Designing a minibinder against a betaproteobacterial helix-turn-helix protein

The target is a helix-turn-helix protein from Betaproteobacteria, possibly a single domain of a larger protein.

Target sequence: MKLTPYGLCVRKIRLELGLALKDMAASLSVSSAYLSSIELGEKALSYKIGDQALAFLAPKISVEQYDELQTALAQSMKAVPVSELQVDERNLVAAFARKMSDGKGVPEEVLKWLKSGEVDDSH

The starting design was an 89-residue, three-helix minibinder: SALMDFAERVLNQFGRDMKAILDKYGLDPATNEQASNALGYLIGRMLRATKAILHDDSGLTDEEKERMLEAAMRSNLKAFENVARSIAQ

In silico complex, binder last:
């Protein structure tokens, strides 16, 4: 049995919306075969595909369906290959998790990252 | 900025609530791979959403952005609790 929680959830949503696999795959700029293999658990579900699937479906579904899909994505996610995330994001997630355990608030490196690209002289 | 201070408060609350969920279901990310994977994914989602909202320049008010930050937190916490419950059963 290879169908992932994400695969089950997203296929149900597409059926309800009347969307074809190929239409979703085109919107995500991936092949139908690749997207199907992720849904069947034959290829790993990436953060990128997860984010793209949520963004594509979010305007078409209810809050309840969105929450269900987010749960399914989180259930289907495995260890993230380094090549899919920039080193900085991986380090930021780890720093946040450590500070969460300590109850010491938001790590300074996270705050710095959130501000980066924010300061622009707009005049 | 006032919006950045608000985002920091939301992320602080998010971290406390994520830890509370782990405690509620008796999960330790150091020893439970499913909990560790879900935790990392949902923290990552929350951080990316926060940055996107803070940097949005489409004309949203600070109040609208604050509501979006709170909604992002609610959604990620709900997903994490659903996963934690599933792991624990």
């Amino acid at each position: 049995m290879k169908l992932t929680p994400y695969g089950l959830c997203v296929r149900k949503i597409r059926l309800e919306l009347g969307l074809a696999l190929k239409d979703m795959a085109a919107s995500l700029s991936v092949s139908s075969a690749y997207l199907s293999s992720i849904e069947l658990g034959e290829k790993a579900l990436s953060y990128k595909i997860g984010d793209q699937a949520l963004a594509f479906l979010a305007p078409k579904i209810s809050v309840e369906q969105y929450d269900e899909l987010q749960t399914a994505l989180a259930q289907s996610m495995k260890a993230v290959p380094v090549s899919e995330l920039q080193v900085d994001e991986r380090n930021l997630v780890a720093a946040f998790a450590r500070k969460m355990s300590d109850g010491k608030g938001v790590p300074e490196e996270v705050l710095k990252w959130l501000k980066s690209g924010e300061v622009d002289d707009s005049h | 900025s006032a919006l950045m201070d608000f985002a920091e408060r939301v992320l602080n609350q998010f971290g406390r609530d994520m830890k509370a969920i782990l405690d509620k279901y008796g999960l330790d990310p150091a020893t439970n791979e499913q909990a560790s994977n879900a935790l990392g994914y949902l923290i990552g989602r929350m951080l990316r959403a926060t940055k996107a909202i803070l940097h949005d320049d489409s004309g949203l008010t600070d109040e609208e952005k604050e509501r979006m930050l709170e909604a992002a937190m609610r959604s990620n916490l709900k997903a994490f609790e659903n996963v934690a419950r599933s792991i624990a059963q």

The site spanned two regions of the target. Binder helices 1 and 2 covered a largely hydrophobic surface that included target Phe96, Met100, Trp113 and Leu114. Helices 2 and 3 met a more polar surface around target Tyr47, Asp51, Asp67, Gln70 and Ala74.

All structures and outcomes here came from computational prediction, so real binding may differ. Every replacement was made in the binder, and each mutant was compared with the current lead, initially the starting design.

1. Leu11Tyr with Ser75Pro was expected to reduce affinity greatly. Leu11 had rested against target Phe96 and Val106, and Ser75 had hydrogen-bonded to target Asp67. The mutant could not be placed reliably on the target. Proline may have disrupted helix 3, or tyrosine may have crowded the hydrophobic contact, but the effects could not be separated.

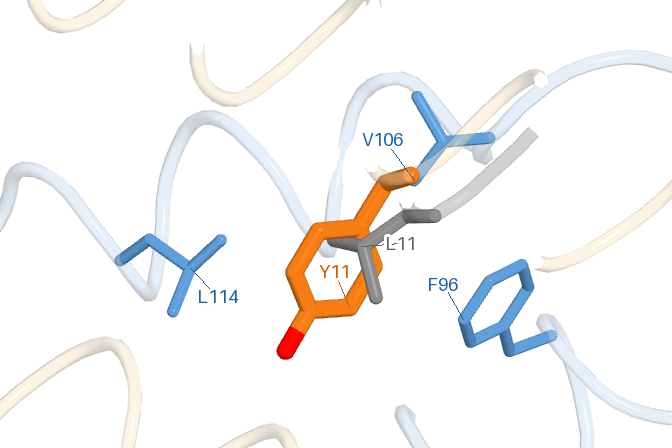
Leu11Tyr near target Phe96, Val106 and Leu114, with the old side chain in gray, the new one in orange and target residues in blue. Only one of the repeated predictions is pictured each time, with dashes for its possible hydrogen bonds; some don't hold up in repeat predictions, and the text doesn't count them.

2. Ala38Asn left predicted affinity about the same. The alanine had only grazed target Ala74, and the asparagine only grazed target Ala79. Elsewhere, binder Arg48 gained a salt bridge to target Glu89 while helix 3 lost hydrogen bonds to target Asp67 and Gln70, changes that may have offset each other.

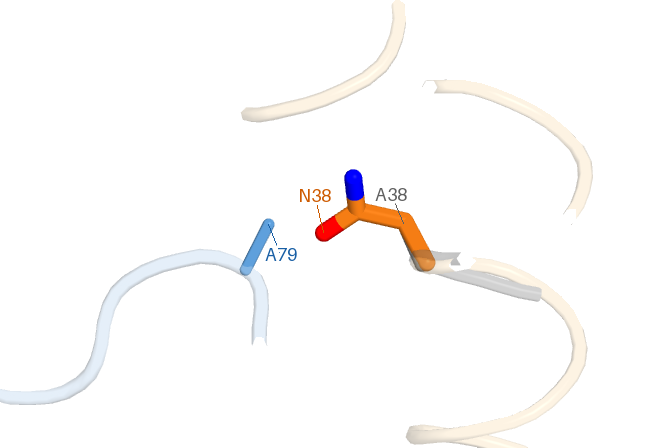
Ala38Asn beside target Ala79, with the old binder laid onto the new pose.

3. Arg48Asp came out level in the prediction. A salt bridge to target Asp51 gave way to a hydrogen bond with target Tyr47, and the new negative charge sat close to target Glu89. Tolerance of this charge reversal suggested that the bridge was dispensable.

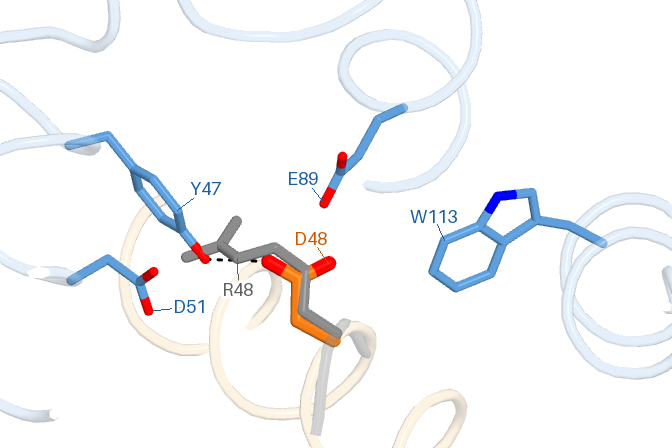
Arg48Asp with target Tyr47, Asp51, Glu89 and Trp113.

4. The mutant combining Leu42Met, Leu47Val, Arg74Ala and Ser86Ala was expected to be a far weaker binder, and no dependable pose emerged. Binder Leu42 had touched target Ala74, Leu47 had lain against target Leu92, Phe96 and Trp113, and Arg74 had paired with target Asp67. Ser86 had scarcely reached the target. Valine is shorter than leucine and less suited to a helix, so it may have loosened the hydrophobic contact, though no replacement could be singled out.

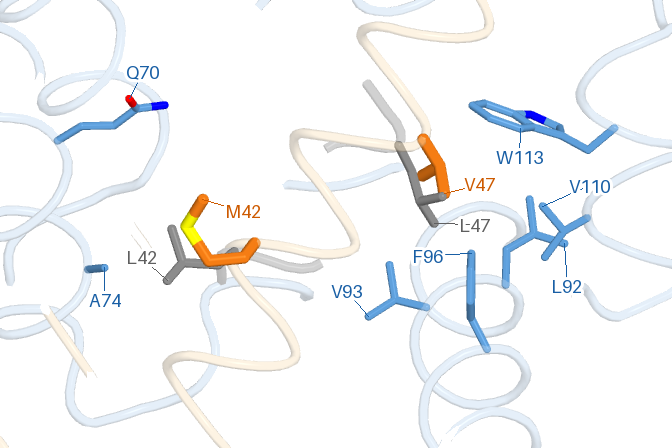
Leu47Val and Leu42Met with target residues including Ala74, Leu92, Phe96 and Trp113.

5. Arg74Tyr made no appreciable difference to predicted affinity. The salt bridge to target Asp67 disappeared, and the tyrosine found no lasting partner. New contacts elsewhere, including hydrogen bonds from the binder's Gly40 backbone to target Tyr47 and from Ser86 to target Gln75, may have compensated.

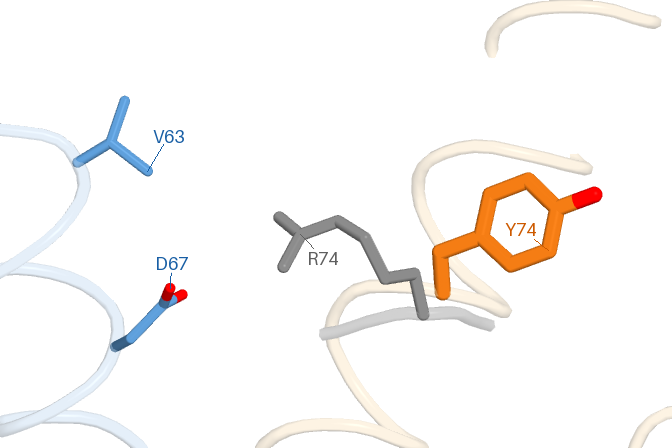
Arg74Tyr near target Val63 and Asp67.

6. With Asn82Arg, the design was expected to bind about as well as the current lead. The arginine still leaned on target Thr71 but lacked the asparagine's hydrogen bond to it, so that bond appeared to be optional.

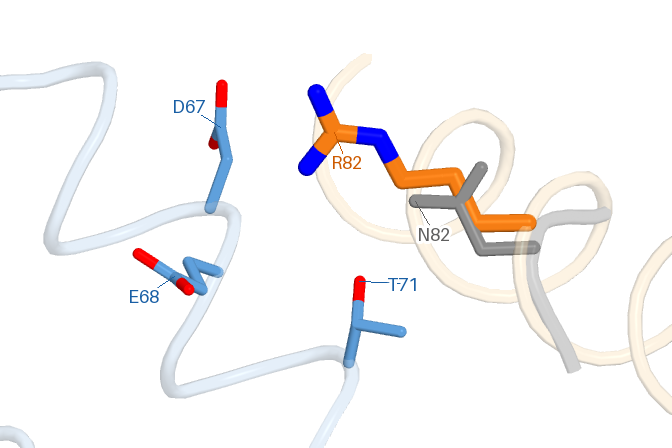
Asn82Arg with target Asp67, Glu68 and Thr71.

7. Ala38Gly was neutral in the prediction. Like the alanine, the glycine made only glancing contact with target Ala74, which suggested that the methyl group had contributed little.

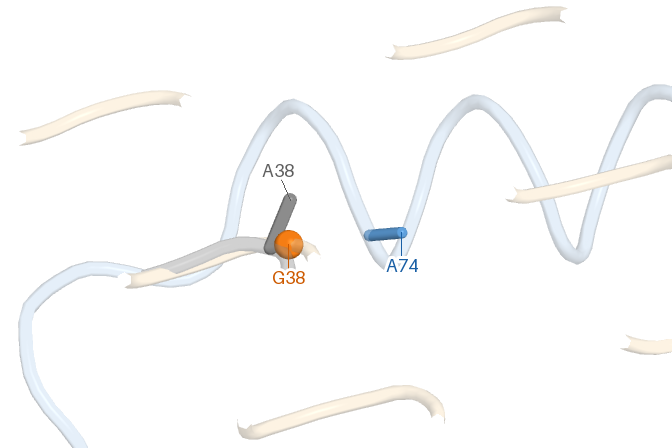
Ala38Gly beside target Ala74.

8. Arg48Leu with Thr50Asn was expected to leave affinity essentially unchanged. The leucine traded the salt bridge to target Asp51 for nonpolar contact with target Trp113, while the asparagine kept little of the threonine's contact with target Leu114. Gains and losses may have balanced, and position 48 again managed without a positive charge.

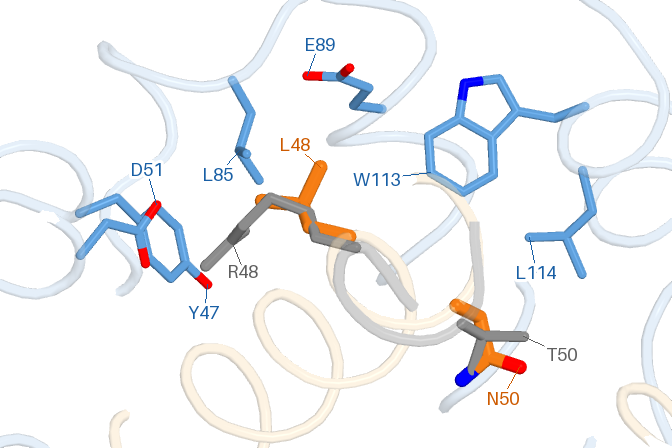
Arg48Leu and Thr50Asn with target residues including Asp51, Glu89, Trp113 and Leu114.

9. Met18Glu came out neither ahead nor behind in the prediction. The glutamate made fuller contact with target Met100 than the methionine had, but a charged group has little to gain from a nonpolar neighbor.

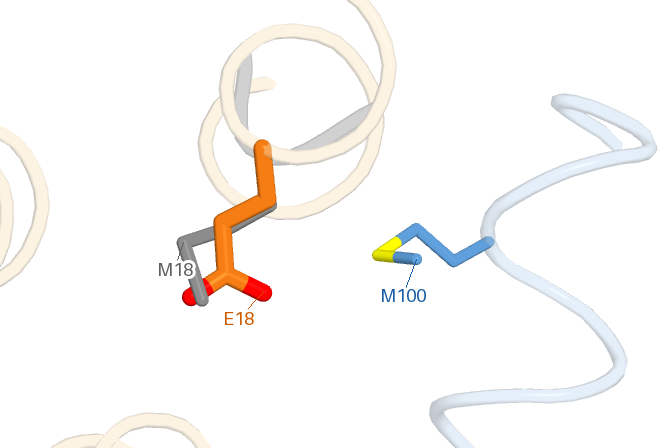
Met18Glu beside target Met100.

10. Lys19Glu with Lys51Glu was expected to give a weaker binder. Position 19 lost most of its contact with target Met100 and Ser101. Glu51 lay against target Trp113 and Leu114, but the lysine's hydrogen bonds to target Ser116 and the Trp113 backbone were gone. A carboxylate cannot donate a hydrogen bond to a backbone carbonyl, which offered one explanation, although either replacement could have been responsible.

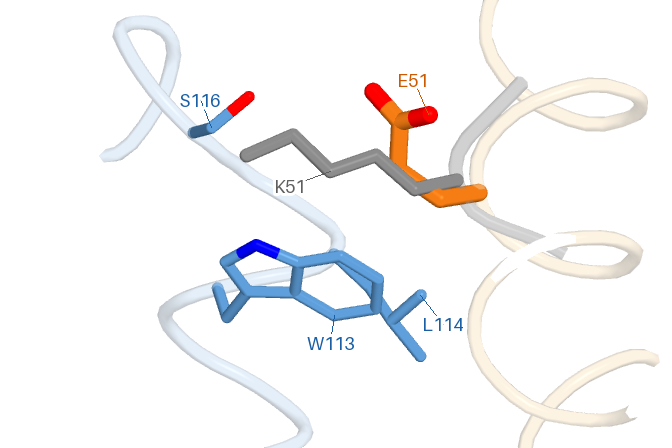
Lys51Glu with target Trp113, Leu114 and Ser116.

11. His55Arg had little effect on expected affinity. The histidine had hydrogen-bonded to the target backbone at Leu114 and Ser116, and the arginine did so at Gly117 instead. This stretch of backbone seemed to accept either donor.

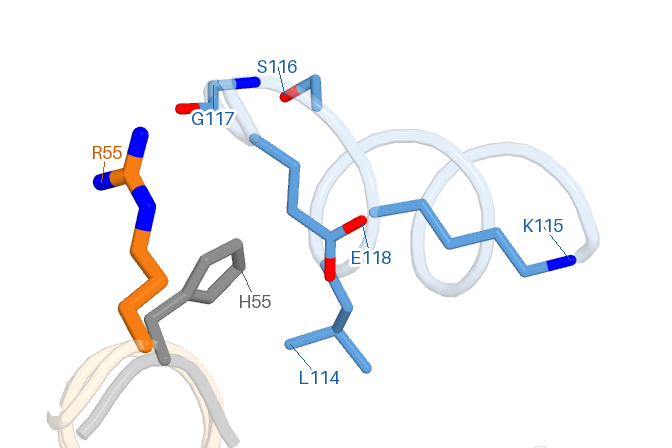
His55Arg along target residues Leu114 to Glu118.

12. Arg45Ser was expected to enhance affinity, and the mutant became the current lead. The serine kept a hydrogen bond to target Gln70 but gave up the salt bridge to target Asp51. Binder Arg48 gained a bridge to target Glu89, though that had also appeared in mutants with no predicted benefit. A small side chain may simply have fitted here with less crowding.

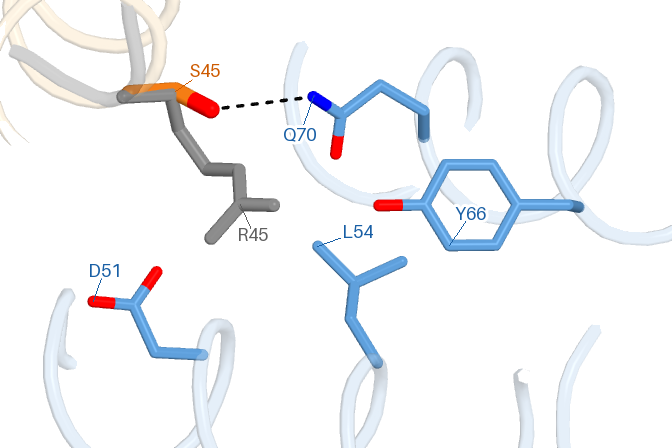
Arg45Ser with target Asp51, Leu54, Tyr66 and Gln70.

13. Arg74Lys came out behind in the prediction. Despite keeping the charge, the lysine made no persistent target contact, and binder Lys78 paired with target Asp67 instead. Tyrosine had lost the same bridge without penalty in the earlier lead, so that loss alone did not explain the result.

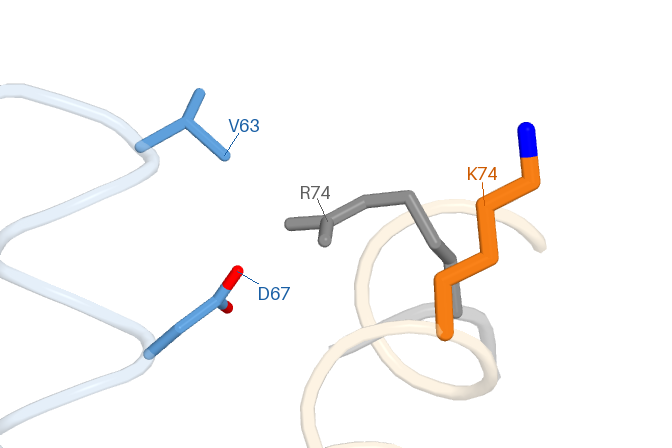
Arg74Lys near target Val63 and Asp67.

14. Tyr41Thr was expected to reduce affinity. The tyrosine had nestled against target Tyr47, Leu73, Ala74 and Met77 and hydrogen-bonded to target Gln70. The threonine held none of these contacts, the pose shifted, and binder Asn37, Leu42 and Arg48 lost contacts too. The large ring had apparently anchored this part of the interface.

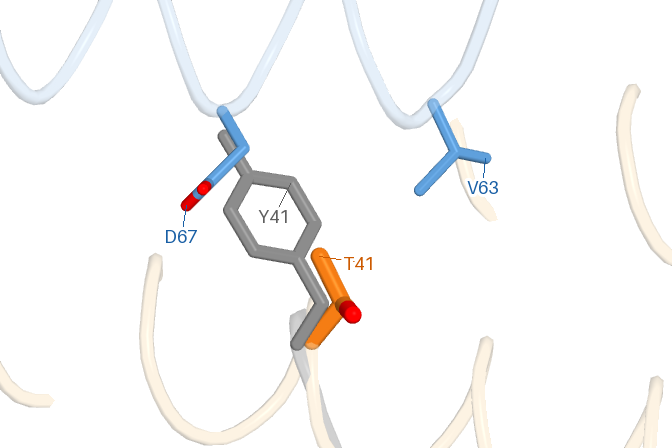
Tyr41Thr with target Val63 and Asp67, the old binder laid onto the new pose.

15. Glu8Gln with Ala52Arg finished even with the current lead in the prediction. The glutamine touched target Val106 and Leu111 just as the glutamate had, suggesting that this contact did not need a charge. The arginine, at a position previously clear of the target, only brushed target Asp51.

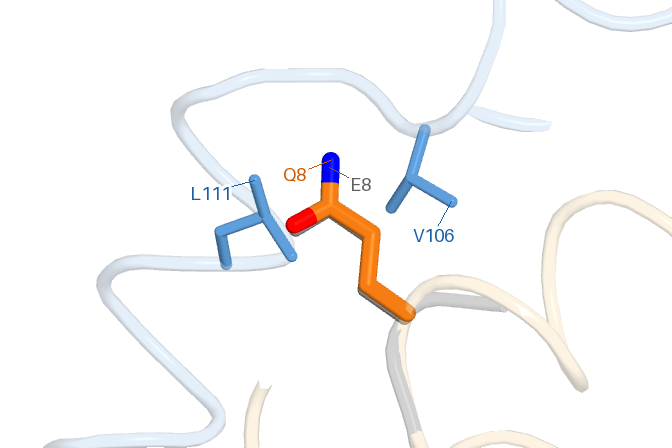
Glu8Gln with target Val106 and Leu111.

16. Leu39Phe with Asn82His was expected to be a much weaker binder. Position 39 switched from target Met100 to target Ala97, and the histidine touched target Thr71 without the former hydrogen bond. Binder Lys19, Leu42 and Leu47 each lost contact with part of the target. Since arginine had shed the Thr71 bond harmlessly, the bulky phenylalanine was the likelier cause, but it was not tested alone.

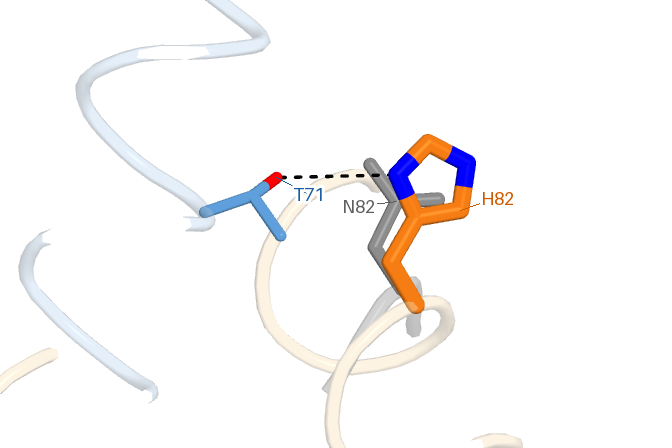
Asn82His beside target Thr71.

17. Asn76Arg came out ahead in the prediction and was carried forward with Arg45Ser. The asparagine had hydrogen-bonded to target Gln70, whereas the arginine only skimmed target Tyr66 and Gln70. Binder Ser45 also lost its bond to that glutamine. The contacts did not account for the gain, though arginine's greater preference for helices may have helped.

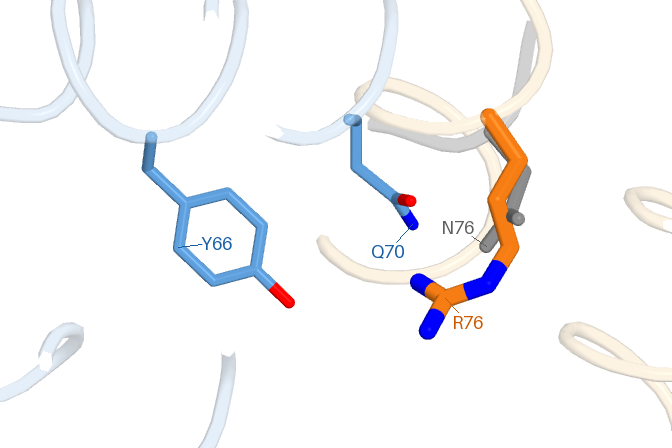
Asn76Arg near target Tyr66 and Gln70.

18. Ala38Ser, Tyr41Trp, Leu60Ala and Met73Arg together were expected to make a stronger binder, and all entered the current lead. The tryptophan retained the tyrosine's contacts and extended them to target Gly50, Asp51 and Leu54. The serine hydrogen-bonded to the backbone of target Ala74, which the alanine had hardly touched. Binder positions 60 and 73 had no stable target contact before or after. A larger aromatic anchor fitted the lesson of Tyr41Thr, but the gain could be assigned only to the group.

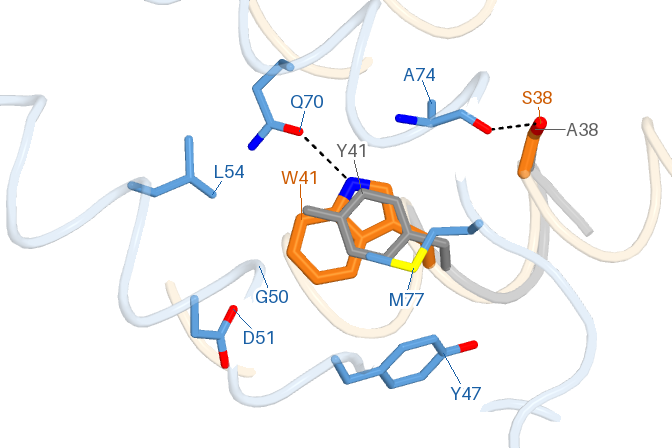
Tyr41Trp and Ala38Ser with target residues including Tyr47, Gly50, Leu54, Gln70 and Ala74.

19. Gly40Tyr with Phe80Leu was expected to enhance affinity, and both were kept. The glycine had offered only a backbone hydrogen bond to target Tyr47, while the tyrosine covered target Val93, Ala94 and Ala97. Position 80 stayed away from the target. Burying more nonpolar surface plausibly outweighed small losses at binder Leu11, Trp41 and Ala79, although Phe80Leu may have contributed through the binder's own packing.

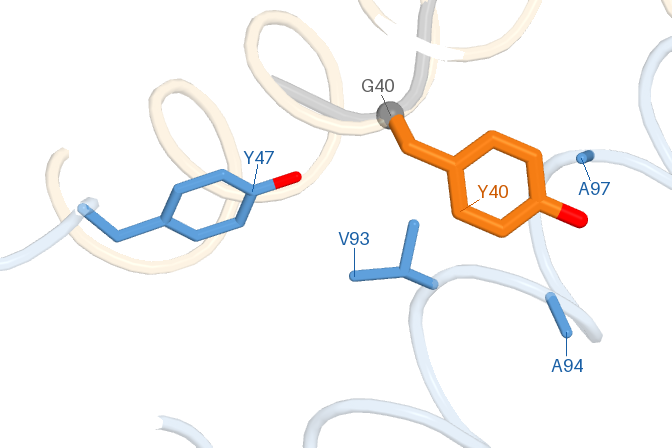
Gly40Tyr with target Tyr47, Val93, Ala94 and Ala97.

The best design overall carried Ala38Ser, Gly40Tyr, Tyr41Trp, Arg45Ser, Leu60Ala, Met73Arg, Asn76Arg and Phe80Leu, and it came out far ahead of the starting design in the prediction.

Final sequence: SALMDFAERVLNQFGRDMKAILDKYGLDPATNEQASNSLYWLIGSMLRATKAILHDDSGATDEEKERMLEAARRSRLKALENVARSIAQ

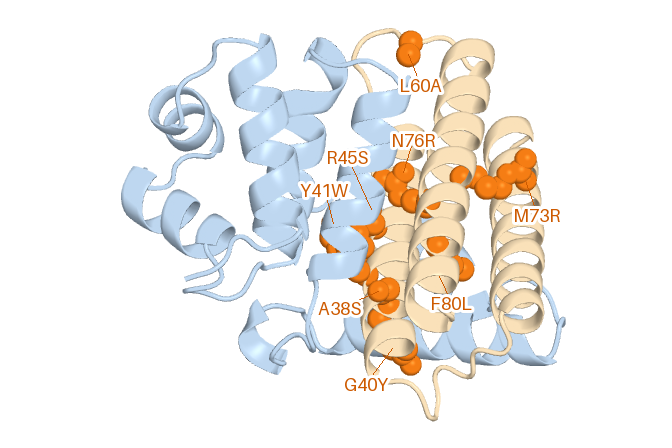
The final complex, with the target in pale blue, the binder in pale orange and side chains that differ from the start as orange spheres.

Against this target, the predictions favored an interface centered on binder helix 2. The clearest need was a large aromatic residue at position 41, against target Tyr47, Leu73, Ala74 and Met77. The best design used tryptophan there, with Tyr40 covering target Val93, Ala94 and Ala97, and Ser38 bonding to the target backbone. Nonpolar binder residues Leu11, Phe14, Ile43 and Leu47 surrounded target Phe96, while Lys51 and His55 supplied hydrogen bonds to the target backbone between Trp113 and Ser116. Single replacements favored serine over arginine at position 45 and arginine over asparagine at 76, whereas binder positions 18, 38 and 48 tolerated varied chemistry.

The predictions argued against shrinking binder position 41 to threonine or replacing Arg74 with lysine. Combined mutants also cautioned, less certainly, against proline in helix 3, aromatic rings at binder positions 11 and 39, valine at 47, and glutamates at 19 and 51. Overall, they favored well-fitted nonpolar packing and hydrogen bonds to the target backbone over adding salt bridges.